Changes to a minibinder against an Achromobacter fimbrial assembly protein

The target was a fimbrial assembly protein from an unclassified Achromobacter, possibly a single domain of it.

Target sequence: MAVLACLWALPITTPAPALAAITVTGKTSSTIKAYVKPLEFIAVTNELGGWQDNLEMQQLGAWNTPYEVALRLRVTSLPNKFQVRLDAPLVLQNAKNQVFRQPVVTLAPEGGAPKPLLVGQSAEFENPAPSVEGTNSVGMYALKVAALPPEGDFRDVAGTYQGVLSMTFEPVAIKP

Starting binder: NNRRNRSEPYGRYHYERPIRARRASNVRELRAAARGLSRADLEYNLVGLEQMLEKADDEEEARELREFIAEIRRRLAQ

All structures and effects on binding here were computed, not measured.

Trial 1 made two changes in the binder's second strand, Ile19Leu and Arg22Val. The model suggested that they left affinity where it was. Leucine kept isoleucine's contacts with target Leu55, Met57, Leu90 and Leu92 but lost those with Val145 and Val164. Both positions retained their backbone hydrogen bonds, which may explain the tolerance.

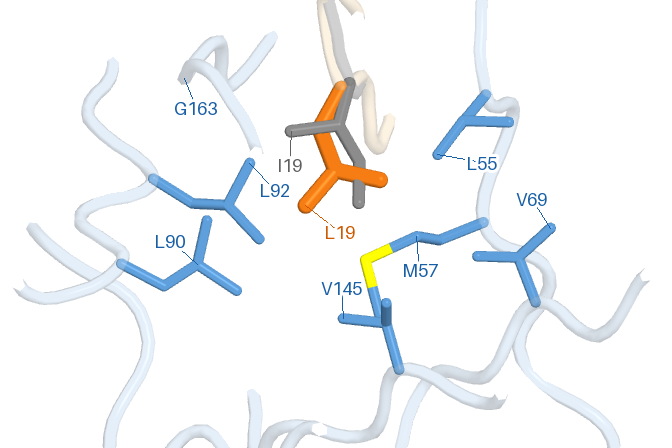
Ile19Leu among target Leu55, Met57, Leu90 and Leu92, with the old side chain gray, the new one orange and target residues blue. The close-ups each come from a single predicted structure, whose polar contacts are dashed; a bond that most other predictions lack is treated as absent in the text.

Trial 2 tried Arg20Val in the same strand. Against the starting design, predicted affinity stayed at baseline. Valine kept the backbone bonds to target Leu55 and Met57 and still touched Glu56, though not Gln162. Binder Arg22 gained a salt bridge with target Glu56, possibly compensating.

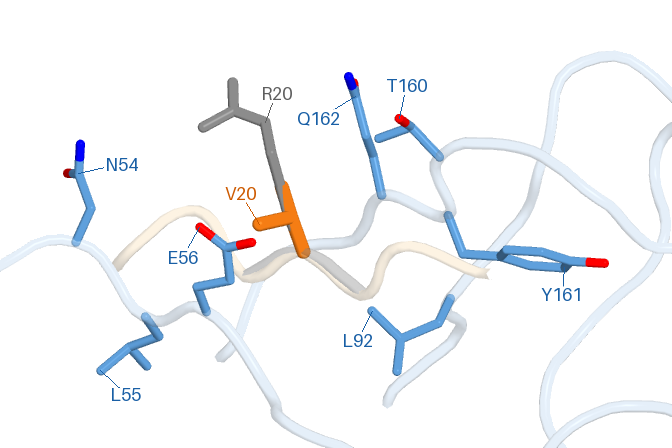
Arg20Val beside target Leu55, Glu56 and Gln162.

Trial 3 introduced Asp57Pro in a binder loop. This looked like a large improvement in predicted binding. Aspartate had only grazed target Arg155, whereas proline rested against it. Binder Leu30 also reached target Phe154, and binder Arg20 and Arg22 reached target Thr160. Proline restricts the backbone, so it may have steadied the loop and seated its surroundings better. This became the best design so far.

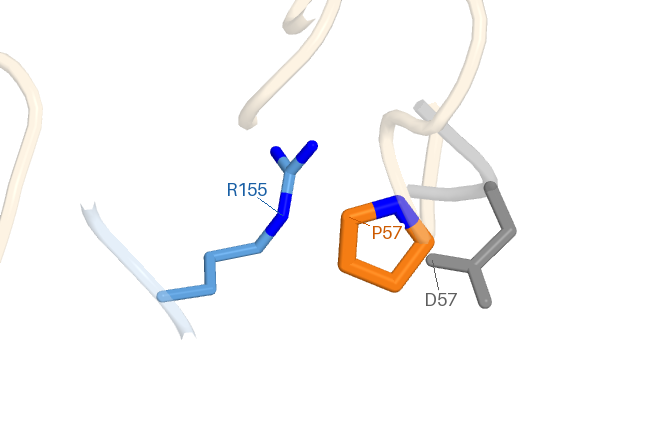
Asp57Pro near target Arg155, with the old binder laid onto the new pose.

Trial 4 repeated Arg20Val, now with Pro57 in place. The computed result was weaker binding. In this background binder Arg20 had a salt bridge with target Glu56 and touched Gln162, and valine lost both. Binder Arg22 again formed a replacement bridge, so the contacts did not fully explain the difference from trial 2.

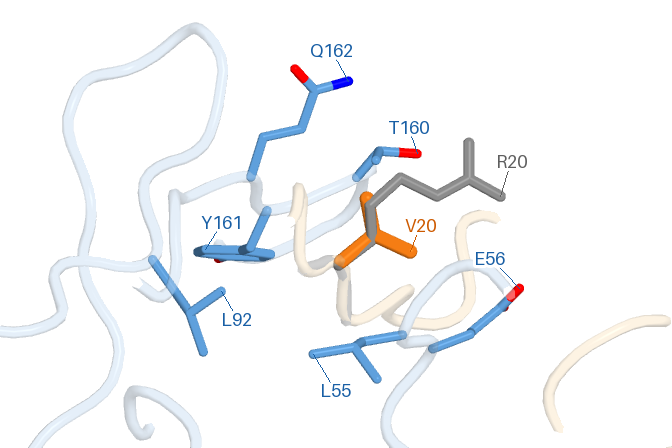
Arg20Val beside target Glu56, Thr160 and Gln162.

Trial 5 tested Arg17Val, also in the second strand. The variant was predicted to bind much worse. Arginine had lain against target Trp51 and hydrogen-bonded to the backbone of Gln52. Valine kept the strand pairing with target Leu165 and touched Asn54, but lost both those interactions, probably because it is short and has no side-chain donor.

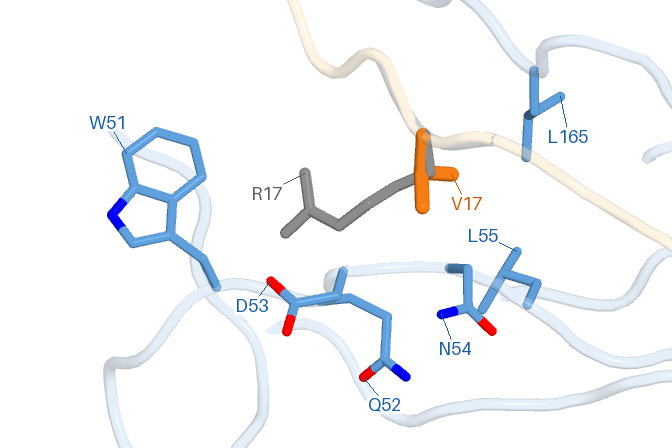
Arg17Val near target Trp51, Gln52, Asn54 and Leu165.

Trial 6 placed Met52Gln in the binder's second helix. The model suggested that it left affinity far lower. Glutamine kept the contact with target Phe154 and the backbone bond to Arg155, losing only Asp153. A polar amide may suit that aromatic ring less well than methionine does, though the contacts changed little for so large an effect.

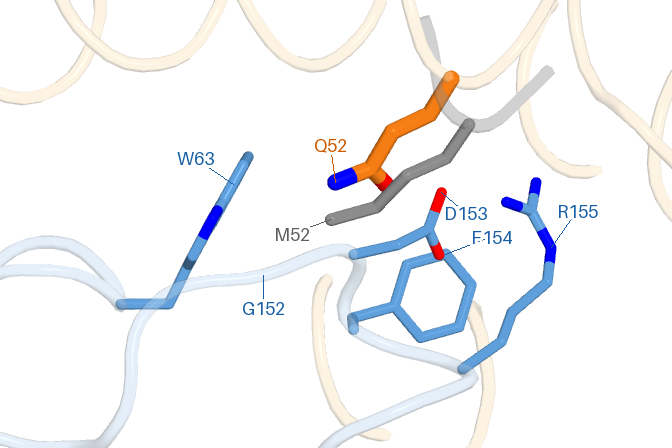
Met52Gln beside target Asp153, Phe154 and Arg155.

Trial 7 made Ser25Met in the loop after the binder's second strand. Relative to the best design so far, it sharply lowered predicted affinity. Serine had hydrogen-bonded to the backbone of target Gly159, while methionine merely touched Ala158. Binder Arg20 and Arg22 also lost target Thr160, suggesting that the small serine helped position the strand's end.

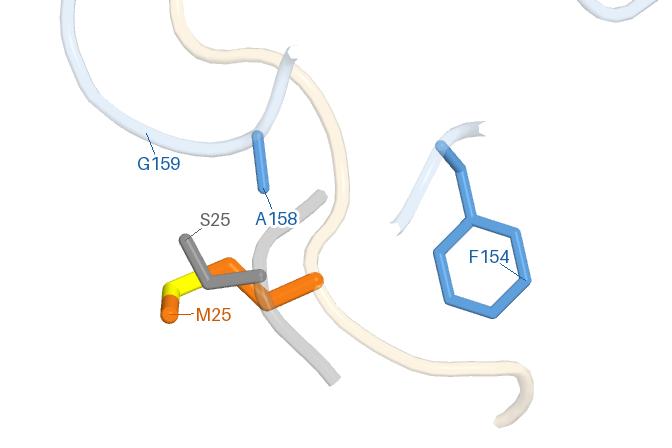
Ser25Met near target Ala158 and Gly159.

Trial 8 combined Asn1Lys, at the binder's N-terminus, with Arg22Leu. The mutant looked like a big step backward in the prediction. Neither residue at position 1 held a lasting target contact. Leu22 kept the backbone bond to target Tyr67 but traded arginine's hydrogen bond to Thr160 for contact with Gly159. That made position 22 the likelier cause, although this trial could not separate the two.

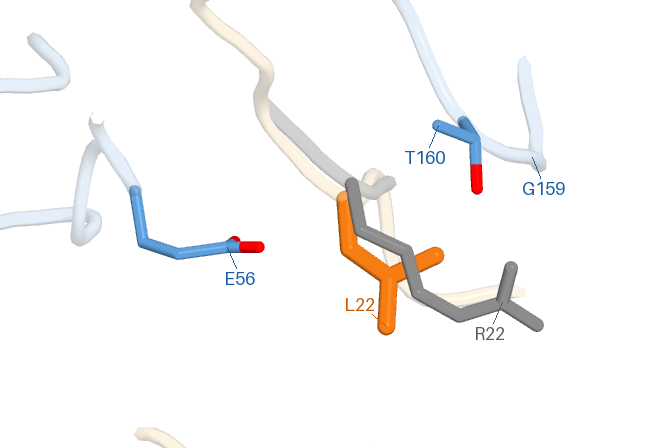
Arg22Leu near target Glu56, Gly159 and Thr160.

Trial 9 tried Ala24Tyr, in the loop beside binder Ser25. The calculation gave much weaker binding. Both side chains touched target Trp63, so the ring found no new partner, while binder Ile19 lost target Leu90 and binder Arg22 lost Thr160. Crowding may have shifted the strand, but the contacts gave no clear cause.

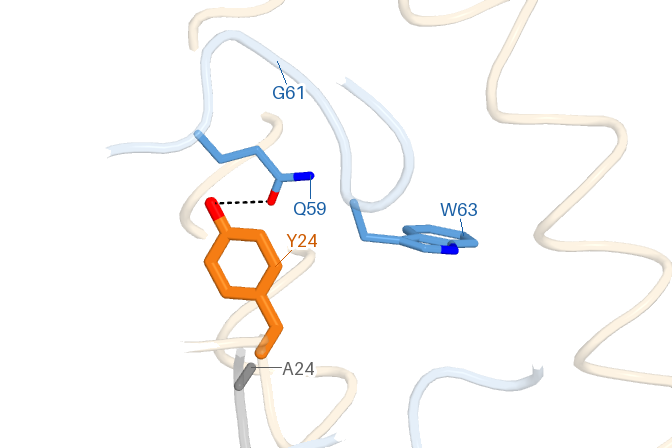
Ala24Tyr near target Gln59, Gly61 and Trp63.

Trial 10 paired two second-strand changes, Tyr13Phe and Arg17Val. This variant was expected to bind far worse. Phenylalanine still lay against target Ile42, Ala43 and Val44 but lacked the hydroxyl that had bonded to Val44's backbone. Val17 again lost target Trp51 and the bond to Gln52. Arg17Val alone had caused a large predicted drop, so little could be concluded about Tyr13Phe.

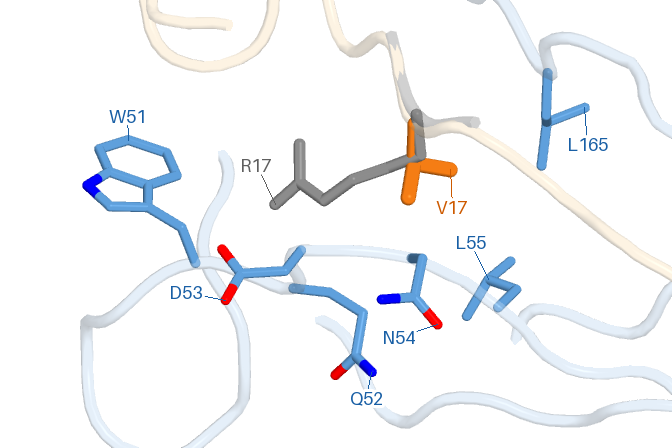
Arg17Val near target Trp51, Gln52 and Leu55.

Trial 11 combined Ile19Met with Lys55Glu in the binder's second helix. The model put affinity far below that of the best design so far. Methionine stayed in the target's hydrophobic pocket, gaining Leu165 but losing Leu92 and Val164. Lys55 had brushed target Asp153 and Arg155, and glutamate brushed only the latter. A poorer pocket fit or a negative charge near target Asp153 could have been responsible.

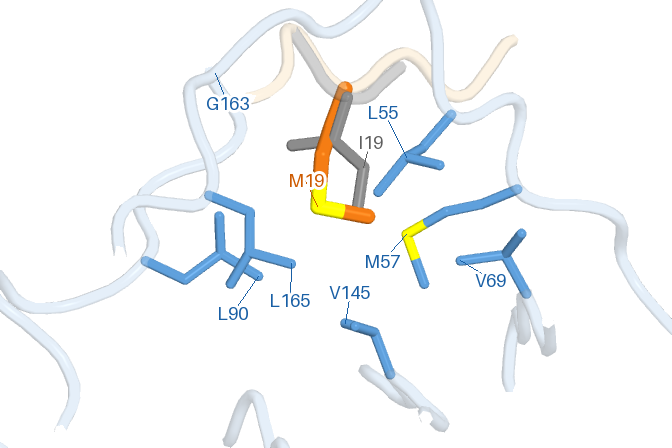
Ile19Met among target Leu55, Met57, Leu90, Val145 and Leu165.

Trial 12 joined Arg20Val with Ser25Thr. Together they lowered predicted affinity steeply. Valine lost the salt bridge to target Glu56 and the contacts with Thr160 and Gln162. Threonine, despite its hydroxyl, touched target Ala158 instead of bonding to Gly159, as methionine had. The drop exceeded that for Arg20Val alone, suggesting that even an extra methyl was unwelcome at position 25.

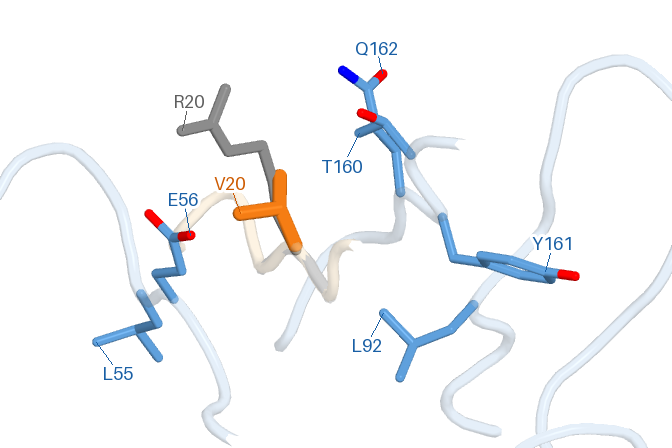
Arg20Val beside target Glu56, Thr160 and Gln162.

Trial 13 tested Arg22Leu alone. It looked like a major setback for modelled binding, so Asn1Lys was not needed to explain trial 8. Leucine again exchanged the hydrogen bond to target Thr160 for contact with Gly159, and binder Asp41 lost its bond to target Ala62. Valine had been tolerated here in trial 1, alongside Ile19Leu and before Pro57, so the cost may depend on side-chain shape or background.

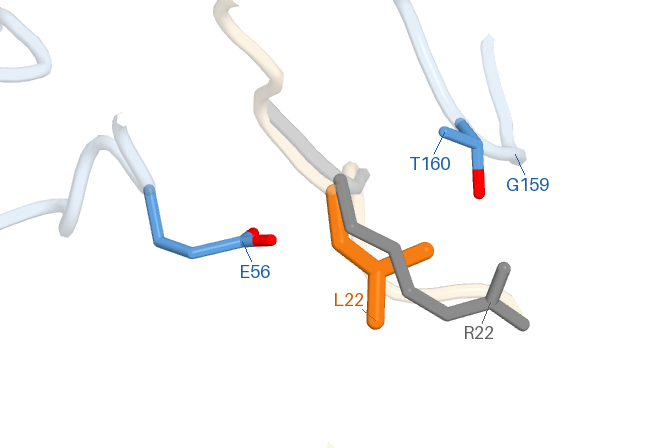
Arg22Leu near target Gly159 and Thr160.

Trial 14 made Asn26Val in a binder loop and Glu61Tyr in the third helix. The pair was computed to bind much more weakly. Asparagine had grazed target Phe154, whereas valine touched Trp63. Glutamate had formed a salt bridge with target Arg155, and tyrosine found no stable partner. Losing that charge pair was a plausible cause, but neither change was isolated.

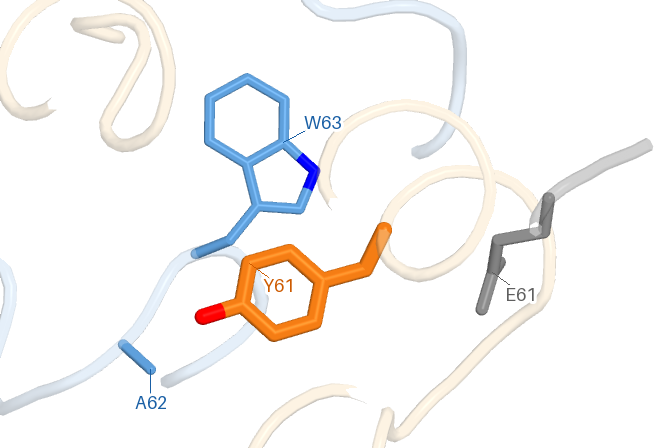
Glu61Tyr with target Ala62 and Trp63, the old binder laid onto the new pose.

Trial 15 tried Arg23Tyr, just past the binder's second strand. The variant's predicted binding was far worse. Arginine had lain among target Trp63, Phe100 and Tyr161 while hydrogen-bonding to the backbones of Trp63 and Pro150. Tyrosine gained Tyr67 and Phe154 but lost all of those interactions. This aromatic pocket seemed to suit a long, positively charged hydrogen-bond donor.

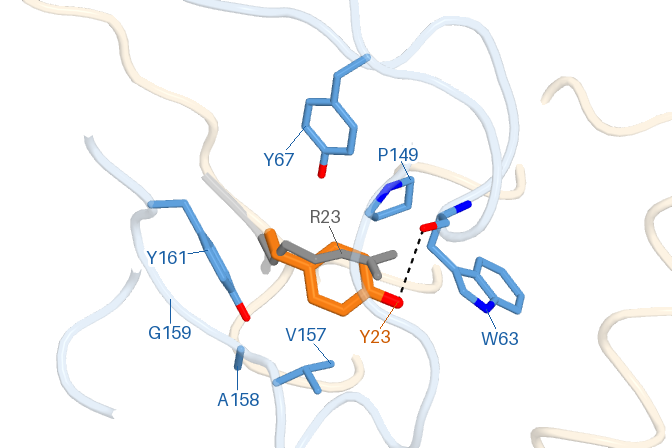
Arg23Tyr among target Trp63, Tyr67, Pro149 and Tyr161.

Trial 16 combined Tyr13Phe with Gly48Tyr in the binder's second helix. The model suggested that they left affinity higher than before. Phe13 kept its packing but again gave up the bond to target Val44. Gly48 had made no lasting contact, whereas tyrosine packed against and hydrogen-bonded to target Trp63, and bonded to the backbones of Gly152 and Phe154. Filling that space was the likelier source of the gain, though it was not tested alone. Both changes were carried forward.

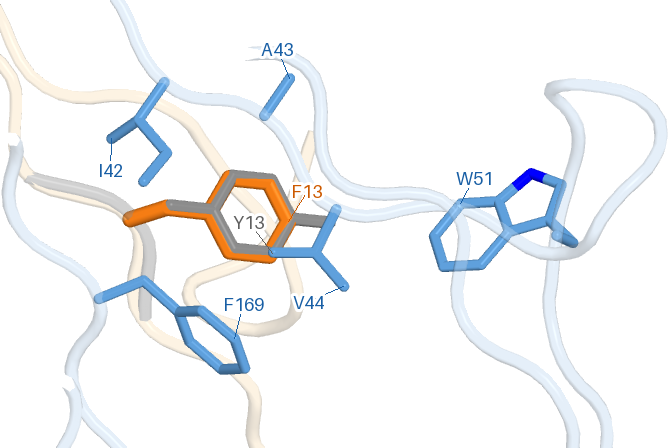
Tyr13Phe beside target Ile42, Ala43, Val44 and Phe169.

Trial 17 introduced Arg23Gln and Glu61Lys. Against the new best design so far, they greatly lowered predicted affinity. The shorter, neutral glutamine hydrogen-bonded to target Tyr67 but lost the bonds to Trp63 and Pro150. Lysine lost the salt bridge to target Arg155 and carried the same charge as that former partner. Either change could have accounted for the drop.

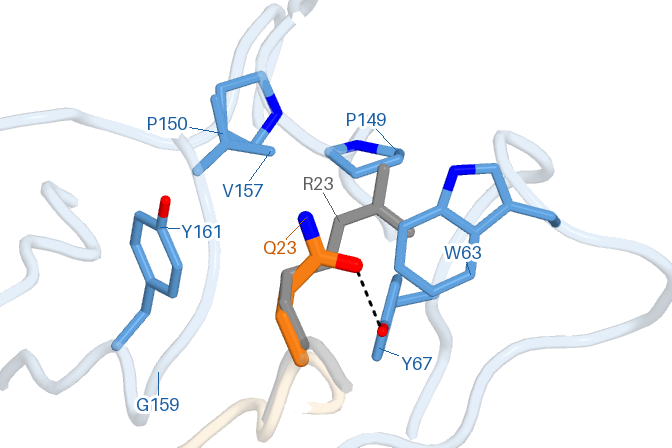
Arg23Gln among target Trp63, Tyr67, Pro150 and Tyr161.

Trial 18 paired Arg20Met with Leu30Ile in the binder's first helix. In the prediction, this looked like a wash. Isoleucine preserved the contacts with target Trp63 and Phe154. Methionine still touched target Glu56 and Thr160 but lost Gln162 and the salt bridge, and binder Arg22 lost its bond to Thr160. Neither polar link therefore seemed essential, and length may have mattered more than charge at position 20.

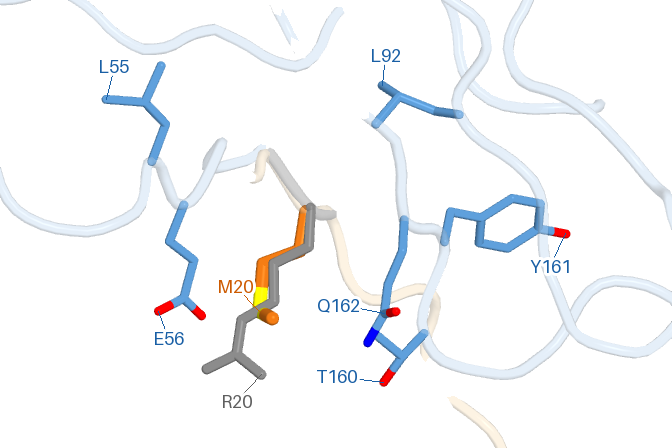
Arg20Met beside target Glu56, Thr160 and Gln162.

The best design overall came from trial 16. It carried Tyr13Phe, Gly48Tyr and Asp57Pro, had a confidently modelled interface, and was predicted to bind far better than the starting design.

Final binder: NNRRNRSEPYGRFHYERPIRARRASNVRELRAAARGLSRADLEYNLVYLEQMLEKAPDEEEARELREFIAEIRRRLAQ

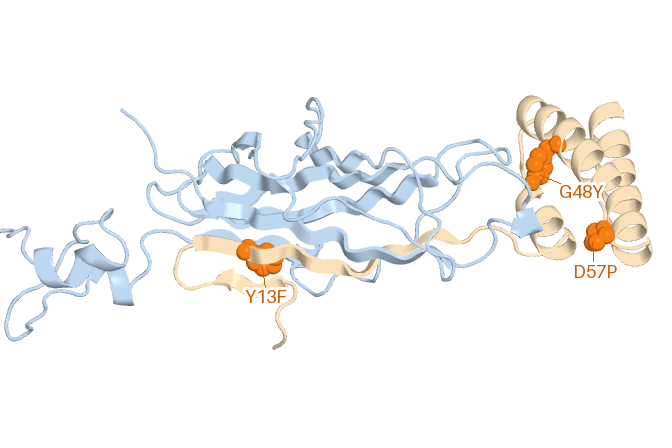
The whole final complex, with the target pale blue, the binder pale orange and side chains that differ from the start as orange spheres.

The predictions favored a binder strand paired with the target's backbone from Tyr161 to Phe169, with aromatic residues at binder positions 13 and 15 and a branched hydrophobic residue at 19. They favored arginine at 17, against target Trp51, and at 23, in the pocket lined by target Trp63, Phe100 and Tyr161. With Pro57 present, they preferred a long side chain at binder position 20 and arginine over leucine at 22, and kept the small Ala24 and Ser25.

Around target Trp63, Phe154 and Arg155, the predictions favored binder Pro57, Met52 and leucine or isoleucine at 30. Binder Tyr48 and Glu61 also appeared useful, although both were only changed in pairs. The changes to avoid, by these calculations, were shortening binder Arg17, replacing Arg23, enlarging positions 24 or 25, and putting a polar amide at 52. A change that looked harmless in one background, as Arg20Val did, could not be assumed harmless in the next.